# Mutating a minibinder against a phosphopantetheine-binding protein

The target was the phosphopantetheine-binding protein from Shewanella baltica.

Target sequence: DRRALPAPLLCSKDEYVGPRNEVEQQLCQIWGSVLGLDRVGIKDNFFRLGGNSISAVRLCAQMEKEFGVFELQSQFYRCSTIESVGVYISDHQSSNQNETIIVF

Starting binder sequence: SDEDDDRFFKSVFRFYAFDMGDQLSDRGKRIFRRAMDTSNGREIYRILRRAYERNPEDFGDDFEDFLDEMEEEMRRRRQ

Modelled complex:
């Protein structure tokens, strides 16, 4: 969201939350690389960090490839934080694997 | 490849419409939808750039910056 909030007041200083698991660690690395930032918190909004439509599409493609998930781009506007993306990835990696195996 | 690039560009336009479409006028939305009916991302860019230049108010304050970013990405990928 590119709407004006006082930066760096609330989102970058007082609310940094680091990665809590390996998926989030990997996402922080990927997002940092795409955005050119040394540190990305899991609650930081991609667009407030300087992302745009071009980088969002590039980022989603990379995350889909890296984690073997699909349709992340179509959900990204609802999942514009690493925390939300991480939940999506966990739900679609584990569920898809289990459902496939459960054929018998 | 040229097909992979055009799919990428079309995806970016689709994402922009979803993210920022509320800033477009009704006429701007119609022009955008018609442009998206083509399969060629570079052609979508040309149509939207022309439409913006004719009636900037149809597309909102951020649209010129978006078009400039798309032009730069298209230039980068041509090489």
């Amino acid at each position: 969201d590119r709407r004006a909030l006082p930066a760096p007041l609330l989102c970058s200083k007082d609310e940094y939350v680091g990665p809590r698991n390996e998926v989030e660690q990997q996402l922080c690395q990927i997002w940092g690389s795409v955005l050119g930032l040394d540190r990305v918190g899991i609650k930081d909004n991609f667009f407030r960090l300087g992302g745009n439509s071009i980088s969002a599409v590039r980022l989603c493609a990379q995350m889909e490839k890296e984690f073997g998930v699909f349709e992340l781009q179509s959900q990204f506007y609802r999942c514009s934080t690493i925390e939300s993306v991480g939940v999506y990835i966990s739900d679609h990696q584990s569920s898809n694997q289990n459902e496939t195996i459960i054929v018998f | 490849s040229d097909e992979d690039d055009d799919r990428f560009f079309k995806s970016v336009f689709r994402f922009y419409a979803f993210d920022m479409g509320d800033q477009l006028s009704d006429r701007g939305k119609r022009i955008f939808r018609r442009a998206m009916d083509t399969s060629n991302g570079r052609e979508i860019y040309r149509i939207l750039r022309r439409a913006y230049e004719r009636n900037p108010e149809d597309f909102g304050d951020d649209f010129e910056d978006f078009l400039d970013e798309m032009e730069e990405e298209m230039r980068r990928r041509r090489q």

All structures and binding outcomes here were predicted by computer, not measured.

## 1. Positions 8 and 69

The first variant put leucine in place of both Phe8 and Glu69 of the binder. Predicted outcome: far looser binding than the starting design, which remained the reference.

Phe8, on binder helix 1, had rested against target Ile54, Val57 and Arg58, while Glu69, on helix 4, only grazed target Asn52 and Ile54. The variant could not be placed reliably on the target, so its contacts were unknown. Losing the broad aromatic ring was a plausible cause, but the two mutations were not separated.

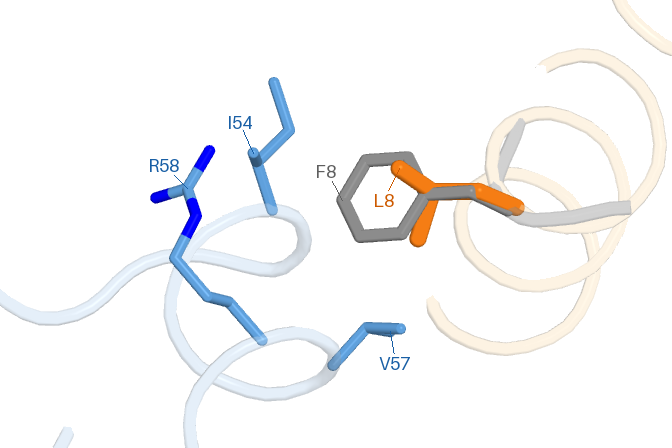
Leucine in place of Phe8, overlaid on the earlier pose beside target Ile54, Val57 and Arg58, with the old side chain gray, the new one orange and target residues blue. Dashes in these pictures mark polar contacts in a single prediction; the discussion ignores those that don't recur across predictions.

## 2. Positions 16 and 18

Once histidine in place of Tyr16 and leucine in place of Phe18 were in the binder sequence, predicted affinity was much higher. This variant became the reference.

Tyr16 had simply leaned on target Ser53. His16 kept that contact and added a hydrogen bond, a natural role for a ring nitrogen beside a serine. Leu18 met target Tyr77 as the phenylalanine had, and binder Glu69 settled against target Asn52. The hydrogen bond may have helped, although this variant could not divide the credit between the mutations.

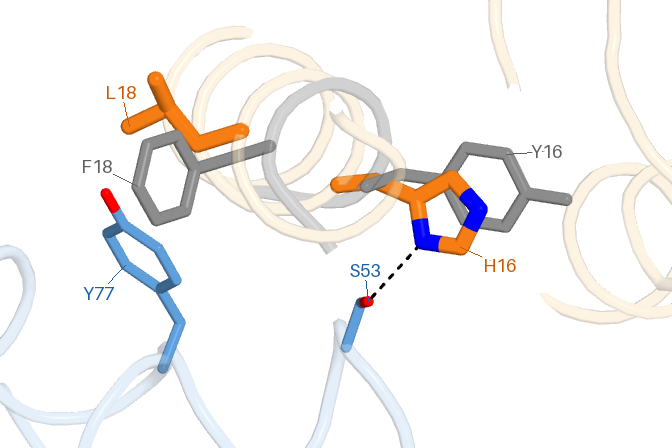
Histidine in place of Tyr16 and leucine in place of Phe18, with target Ser53 and Tyr77.

## 3. Position 73

With glutamine in place of binder Glu73, the modelled interface became much weaker than the reference's, and the mutation was dropped.

Both side chains lay against target Ile54, but the glutamate's salt bridge to target Arg58 became a hydrogen bond from a neutral amide. Since the two residues are nearly the same size, the lost charge was the likeliest cause. Among other shifts, binder Ser11 lost a backbone hydrogen bond to target Gln73, and binder Phe66 and Glu69 parted from target Ser53 and Asn52, respectively.

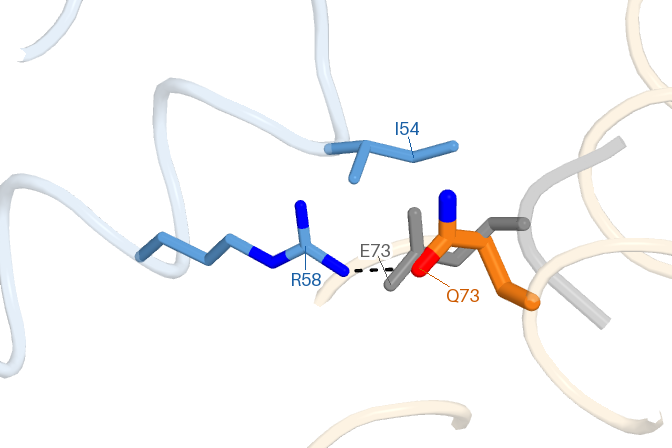
Glutamine in place of Glu73, with target Ile54 and Arg58.

## 4. Positions 14 and 73

With phenylalanine in place of Arg14 and arginine in place of Glu73, the binder was expected to hold the target far less avidly. The reference stood.

No dependable model of the complex emerged. Arg14 had made no lasting target contact, whereas Glu73 had paired with target Arg58. Setting a positive charge opposite that arginine probably turned attraction into repulsion, though a cost from Phe14 could not be excluded.

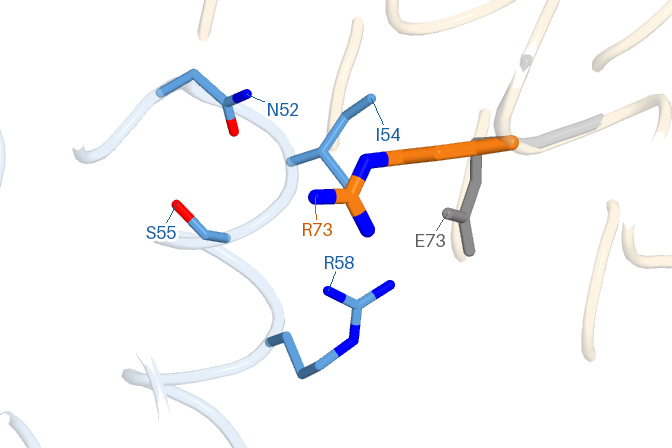
Arginine in place of Glu73, overlaid on the earlier pose beside target Asn52, Ile54, Ser55 and Arg58.

## 5. Position 69

Within the binder, lysine in place of Glu69 decreased the computed affinity relative to the reference and was not kept.

Lysine touched target Asn52 just as glutamate had, so the contacts did not explain the loss. One possibility was electrostatic: binder helix 4 already held Arg76 and Arg77 near target Arg58, and more positive charge may have been unwelcome.

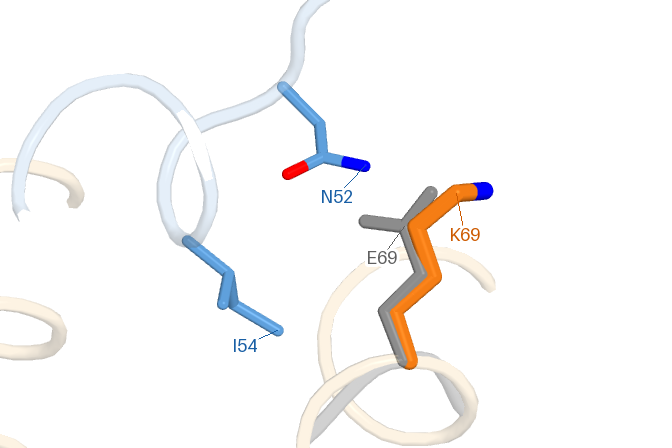
Lysine in place of Glu69, with target Asn52 and Ile54.

## 6. Positions 15 and 65

In terms of predicted binding, leucine in place of Phe15 and arginine in place of Asp65 made the binder superior to the reference. Both mutations were carried forward.

Phe15 had reached target Phe47, Ser53, Ala56, Val57, Gln73, Phe76 and Tyr77. Leu15 kept only Ser53, Ala56 and Val57, while binder Ser11 gained contact with target Val57. Neither residue at position 65 engaged the target consistently. The smaller leucine may have let helix 1 seat more comfortably despite touching less, but its effect was not isolated from that of Arg65.

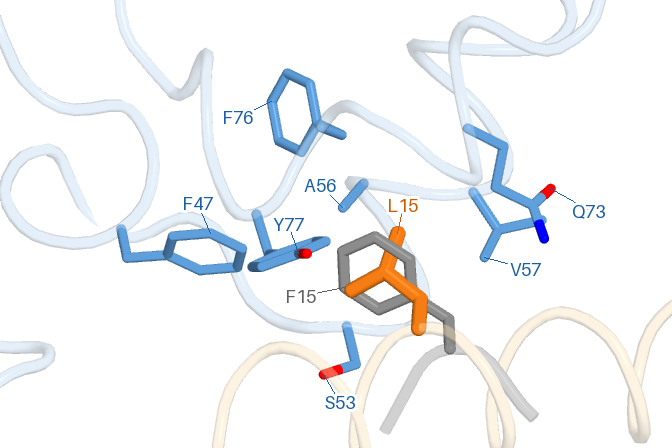
Leucine in place of Phe15, with target Phe47, Ser53, Ala56, Val57, Gln73, Phe76 and Tyr77.

## 7. Position 19

This variant put leucine in place of binder Asp19. Predicted outcome: tighter binding than the reference, which it replaced.

Asp19 had formed salt bridges with target Arg2 and Arg3. Leu19 instead nestled against target Phe47 and Tyr77, and binder Leu15 let go of target Ser53. Exposed salt bridges often contribute little because water competes for both charges, so covering the aromatic rings with a nonpolar side chain was presumably the better trade.

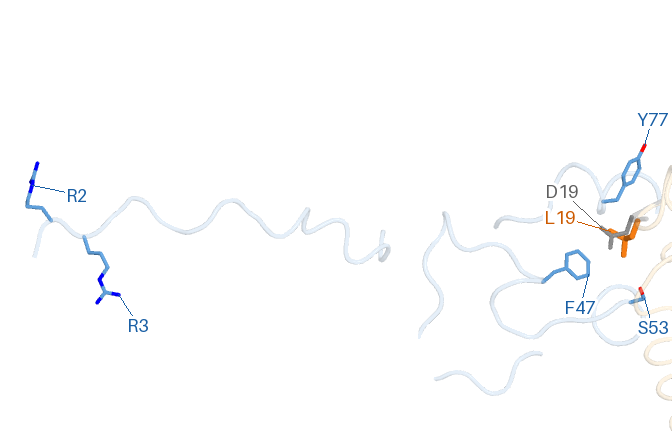
Leucine in place of Asp19, with target Arg2, Arg3, Phe47, Ser53 and Tyr77.

## 8. Position 17

Once valine was in place of binder Ala17, computed affinity was essentially unchanged, and the reference kept its alanine.

Neither side chain made a persistent contact with the target. A modest increase in bulk appeared to be tolerated here, without adding anything to the interface.

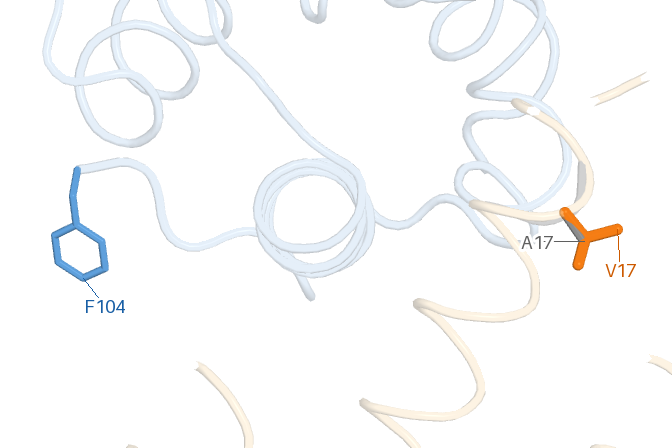
Valine in place of Ala17, with target Phe104.

## 9. Position 19

With phenylalanine in place of binder Leu19, the predicted interface became weaker. The reference retained leucine.

Leu19 had engaged both Phe47 and Tyr77 of the target, but Phe19 merely brushed Tyr77. Binder Leu15 picked up target Ser53 and Gln73 without making good the loss. The rigid, flat ring apparently fitted this aromatic patch less well than a branched aliphatic side chain.

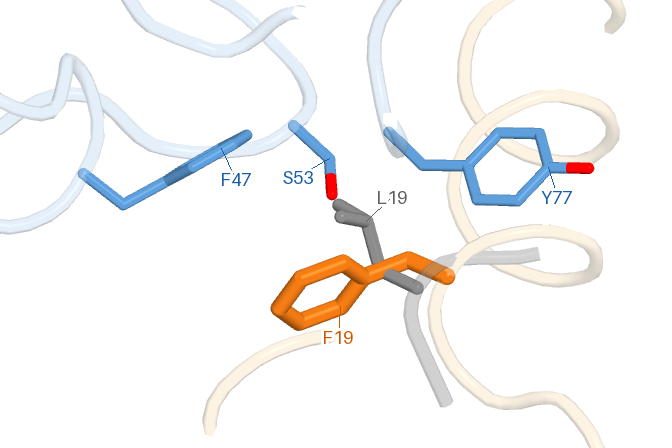
Phenylalanine in place of Leu19, with target Phe47, Ser53 and Tyr77.

## 10. Positions 11 and 19

With arginine in place of Ser11 and alanine in place of Leu19, the binder was predicted to bind far less avidly than the reference. Neither mutation was kept.

Arg11 preserved the serine's contact with target Val57 and its backbone hydrogen bond to target Gln73. It also added a salt bridge to target Glu64, plus packing and further hydrogen bonding with Gln73. Ala19, however, lost target Phe47 and scarcely reached Tyr77. Lost nonpolar packing probably outweighed the new polar contacts, although Arg11 might have carried its own cost.

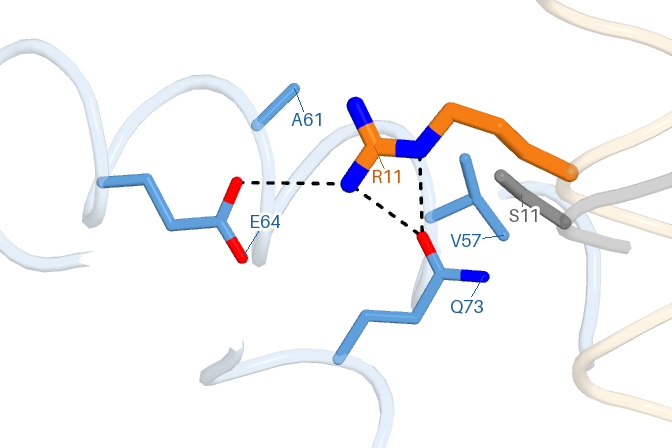
Arginine in place of Ser11, with target Val57, Ala61, Glu64 and Gln73.

## 11. Positions 19 and 70

Within the binder, phenylalanine in place of both Leu19 and Met70 decreased the predicted affinity, leaving the reference as it was.

Phe19 lay against target Tyr77 this time but again missed Phe47. Flexible Met70 had fitted against target Ile54, which Phe70 only skimmed. Because Phe19 had already been unfavorable alone, the effect of Phe70 remained uncertain.

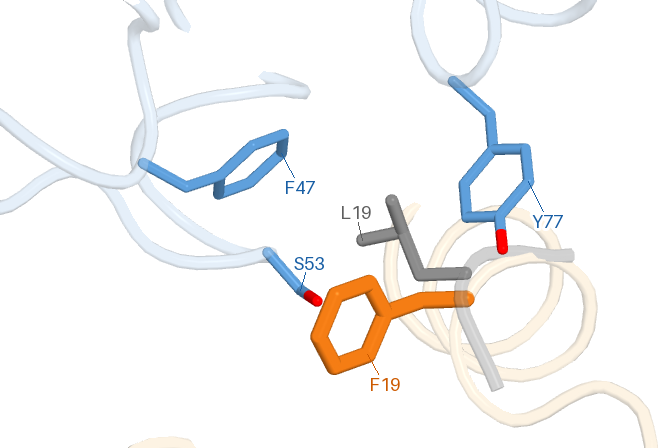
Phenylalanine in place of Leu19, with target Phe47, Ser53 and Tyr77.

## 12. Positions 17 and 33

In terms of modelled binding, isoleucine in place of Ala17 and methionine in place of Arg33 made the binder inferior to the reference. Both were discarded.

Neither position 17 nor position 33, on helix 2, held a stable target contact before or after. Binder His16 did lose its packing against target Ser53, suggesting an indirect disturbance that could not be assigned to either mutation.

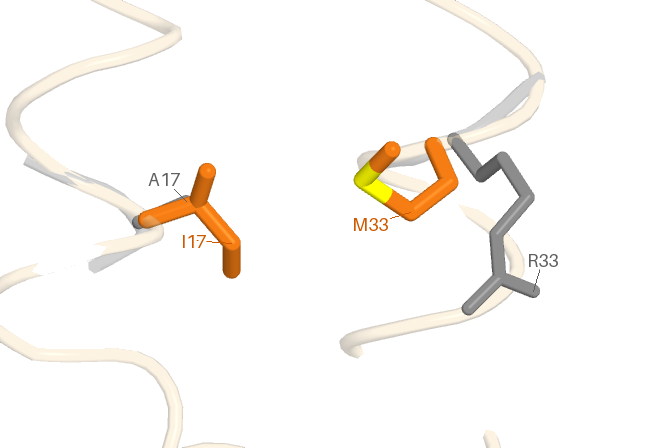
Isoleucine in place of Ala17 and methionine in place of Arg33, with the old binder overlaid on the new pose and no target residue near enough to draw.

## 13. Positions 14 and 17

This variant put valine in place of Arg14 and tryptophan in place of Ala17 in the binder. Predicted outcome: looser binding than the reference, which was retained.

Again neither the old nor the new residues engaged the target steadily, and again binder His16 lost its packing with target Ser53. The repetition hinted that side chains larger than valine at position 17 unsettled the neighboring histidine, but both examples included a second mutation.

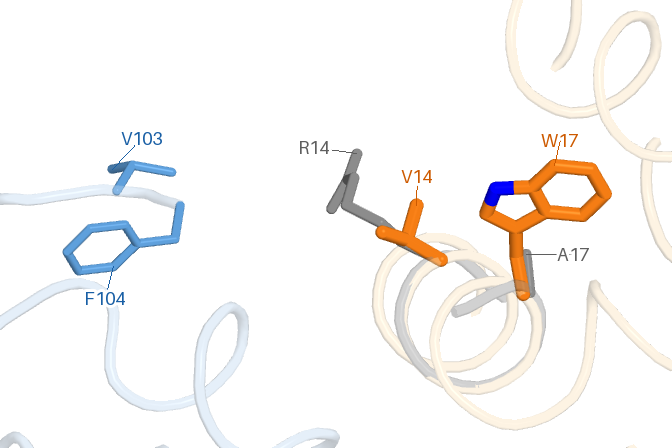
Valine in place of Arg14 and tryptophan in place of Ala17, with target Val103 and Phe104.

## 14. Position 18

Once phenylalanine was back in place of binder Leu18, expected affinity was lower. Leucine stayed in the reference.

Either residue contacted target Tyr77, and the differences lay nearby: binder Leu15 lost target Ala56 and Val57, and binder Leu19 lost target Tyr77. The larger ring seemed to keep its neighbors from seating. This single reversal supported leucine at position 18 in its own right, at least alongside Leu15 and Leu19.

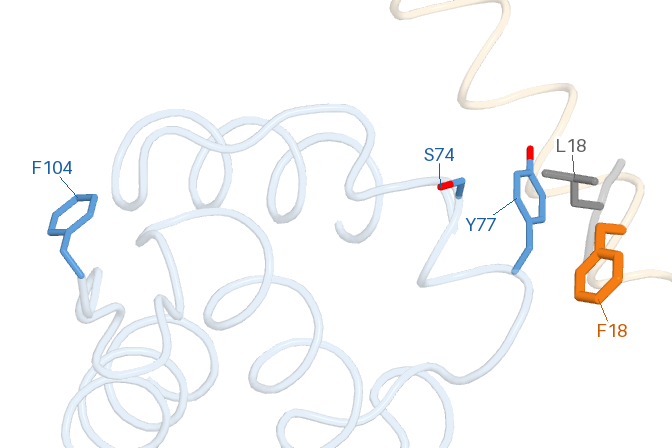
Phenylalanine in place of Leu18, with target Ser74, Tyr77 and Phe104.

## 15. Position 69

With alanine in place of binder Glu69, the computed interface became weaker than the reference's, and the variant was set aside.

Alanine gave up the contact with target Asn52 and only grazed Ile54. Binder Leu15 and Phe66 also came away from target Ala56 and Ser53, respectively. As lysine had fared poorly even while touching Asn52, glutamate probably contributed through its negative charge, perhaps along with its reach.

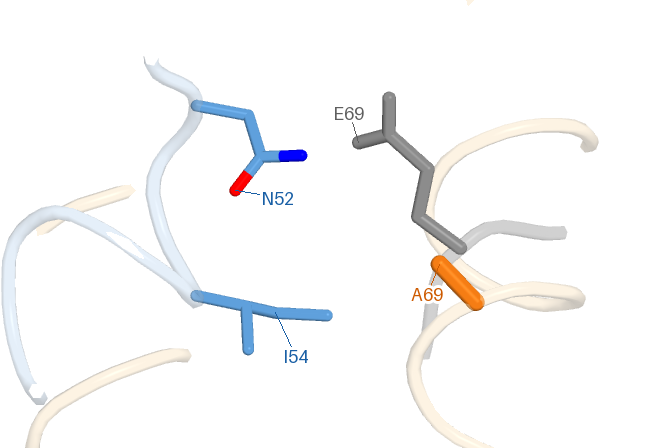
Alanine in place of Glu69, with target Asn52 and Ile54.

## 16. Positions 32 and 36

With tyrosine in place of Phe32 and lysine in place of Met36, the binder was predicted to bind about as before. The reference did not change.

Both positions sat on helix 2 and had no sustained contact with the target in either design. That was consistent with their accepting more polar side chains to little effect.

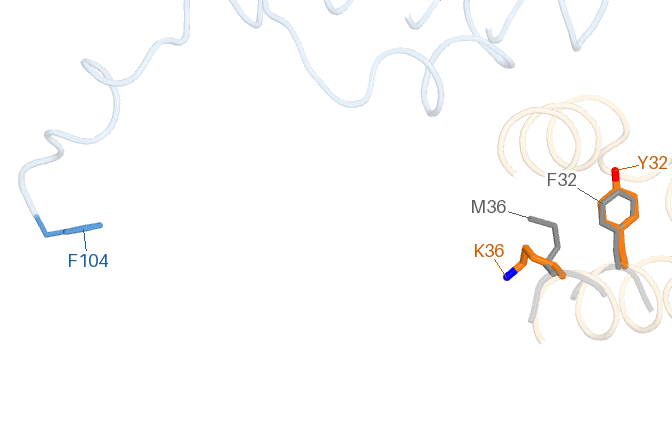
Tyrosine in place of Phe32 and lysine in place of Met36, with target Phe104.

## 17. Positions 69 and 73

Within the binder, alanine in place of Glu69 and glycine in place of Glu73 sharply decreased predicted affinity relative to the reference. Neither was adopted.

Ala69 again lost target Asn52, and Gly73 surrendered both the packing against target Ile54 and the salt bridge to Arg58. The drop exceeded that for Ala69 alone, pointing to an added cost at position 73. Glycine may also have destabilized helix 4.

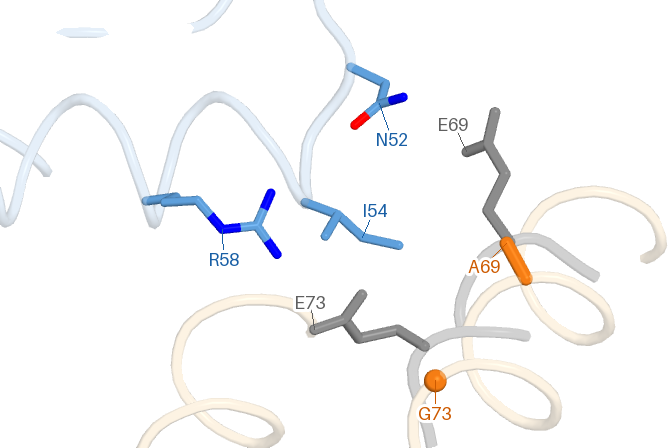
Alanine in place of Glu69 and glycine in place of Glu73, with target Asn52, Ile54 and Arg58.

## The final design

The best design was variant 7, predicted to bind far better than the start and with a confidently modelled interface. It carried histidine in place of Tyr16, arginine in place of Asp65, and leucine in place of Phe15, Phe18 and Asp19.

Final binder sequence: SDEDDDRFFKSVFRLHALLMGDQLSDRGKRIFRRAMDTSNGREIYRILRRAYERNPEDFGDDFERFLDEMEEEMRRRRQ

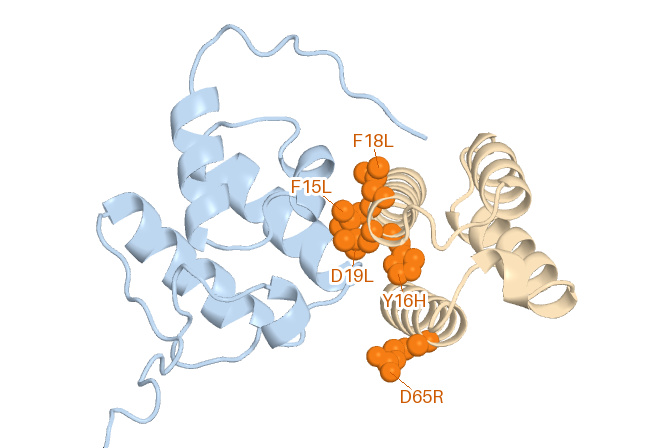
The whole final complex, with the target pale blue, the binder pale orange and side chains that differ from the start as orange spheres.

## What the predictions favored

On binder helix 1, the predictions favored a nonpolar face of moderately sized side chains: Leu19 against target Phe47 and Tyr77, Leu18 against Tyr77, and Leu15 against Ala56 and Val57. Single mutations supported Leu18 and Leu19. Leu15 arrived only in a pair, as did His16, which offered a hydrogen bond to target Ser53. Binder Phe8 and Val12 covered target Ile54 and Val57, and binder Ser11 made a backbone hydrogen bond to target Gln73, though none of these was tested alone.

On helix 4, they favored acidic residues, above all Glu73 paired with target Arg58, and also Glu69 beside target Asn52. Binder Met70 and Phe66 added packing against target Ile54 and Ser53, respectively.

The predictions argued against removing or reversing either negative charge, against phenylalanine at binder positions 18 and 19, and against aspartate at 19. More tentatively, because these came in paired mutations, they disfavored leucine at position 8, alanine at 19 and side chains bulkier than valine at 17.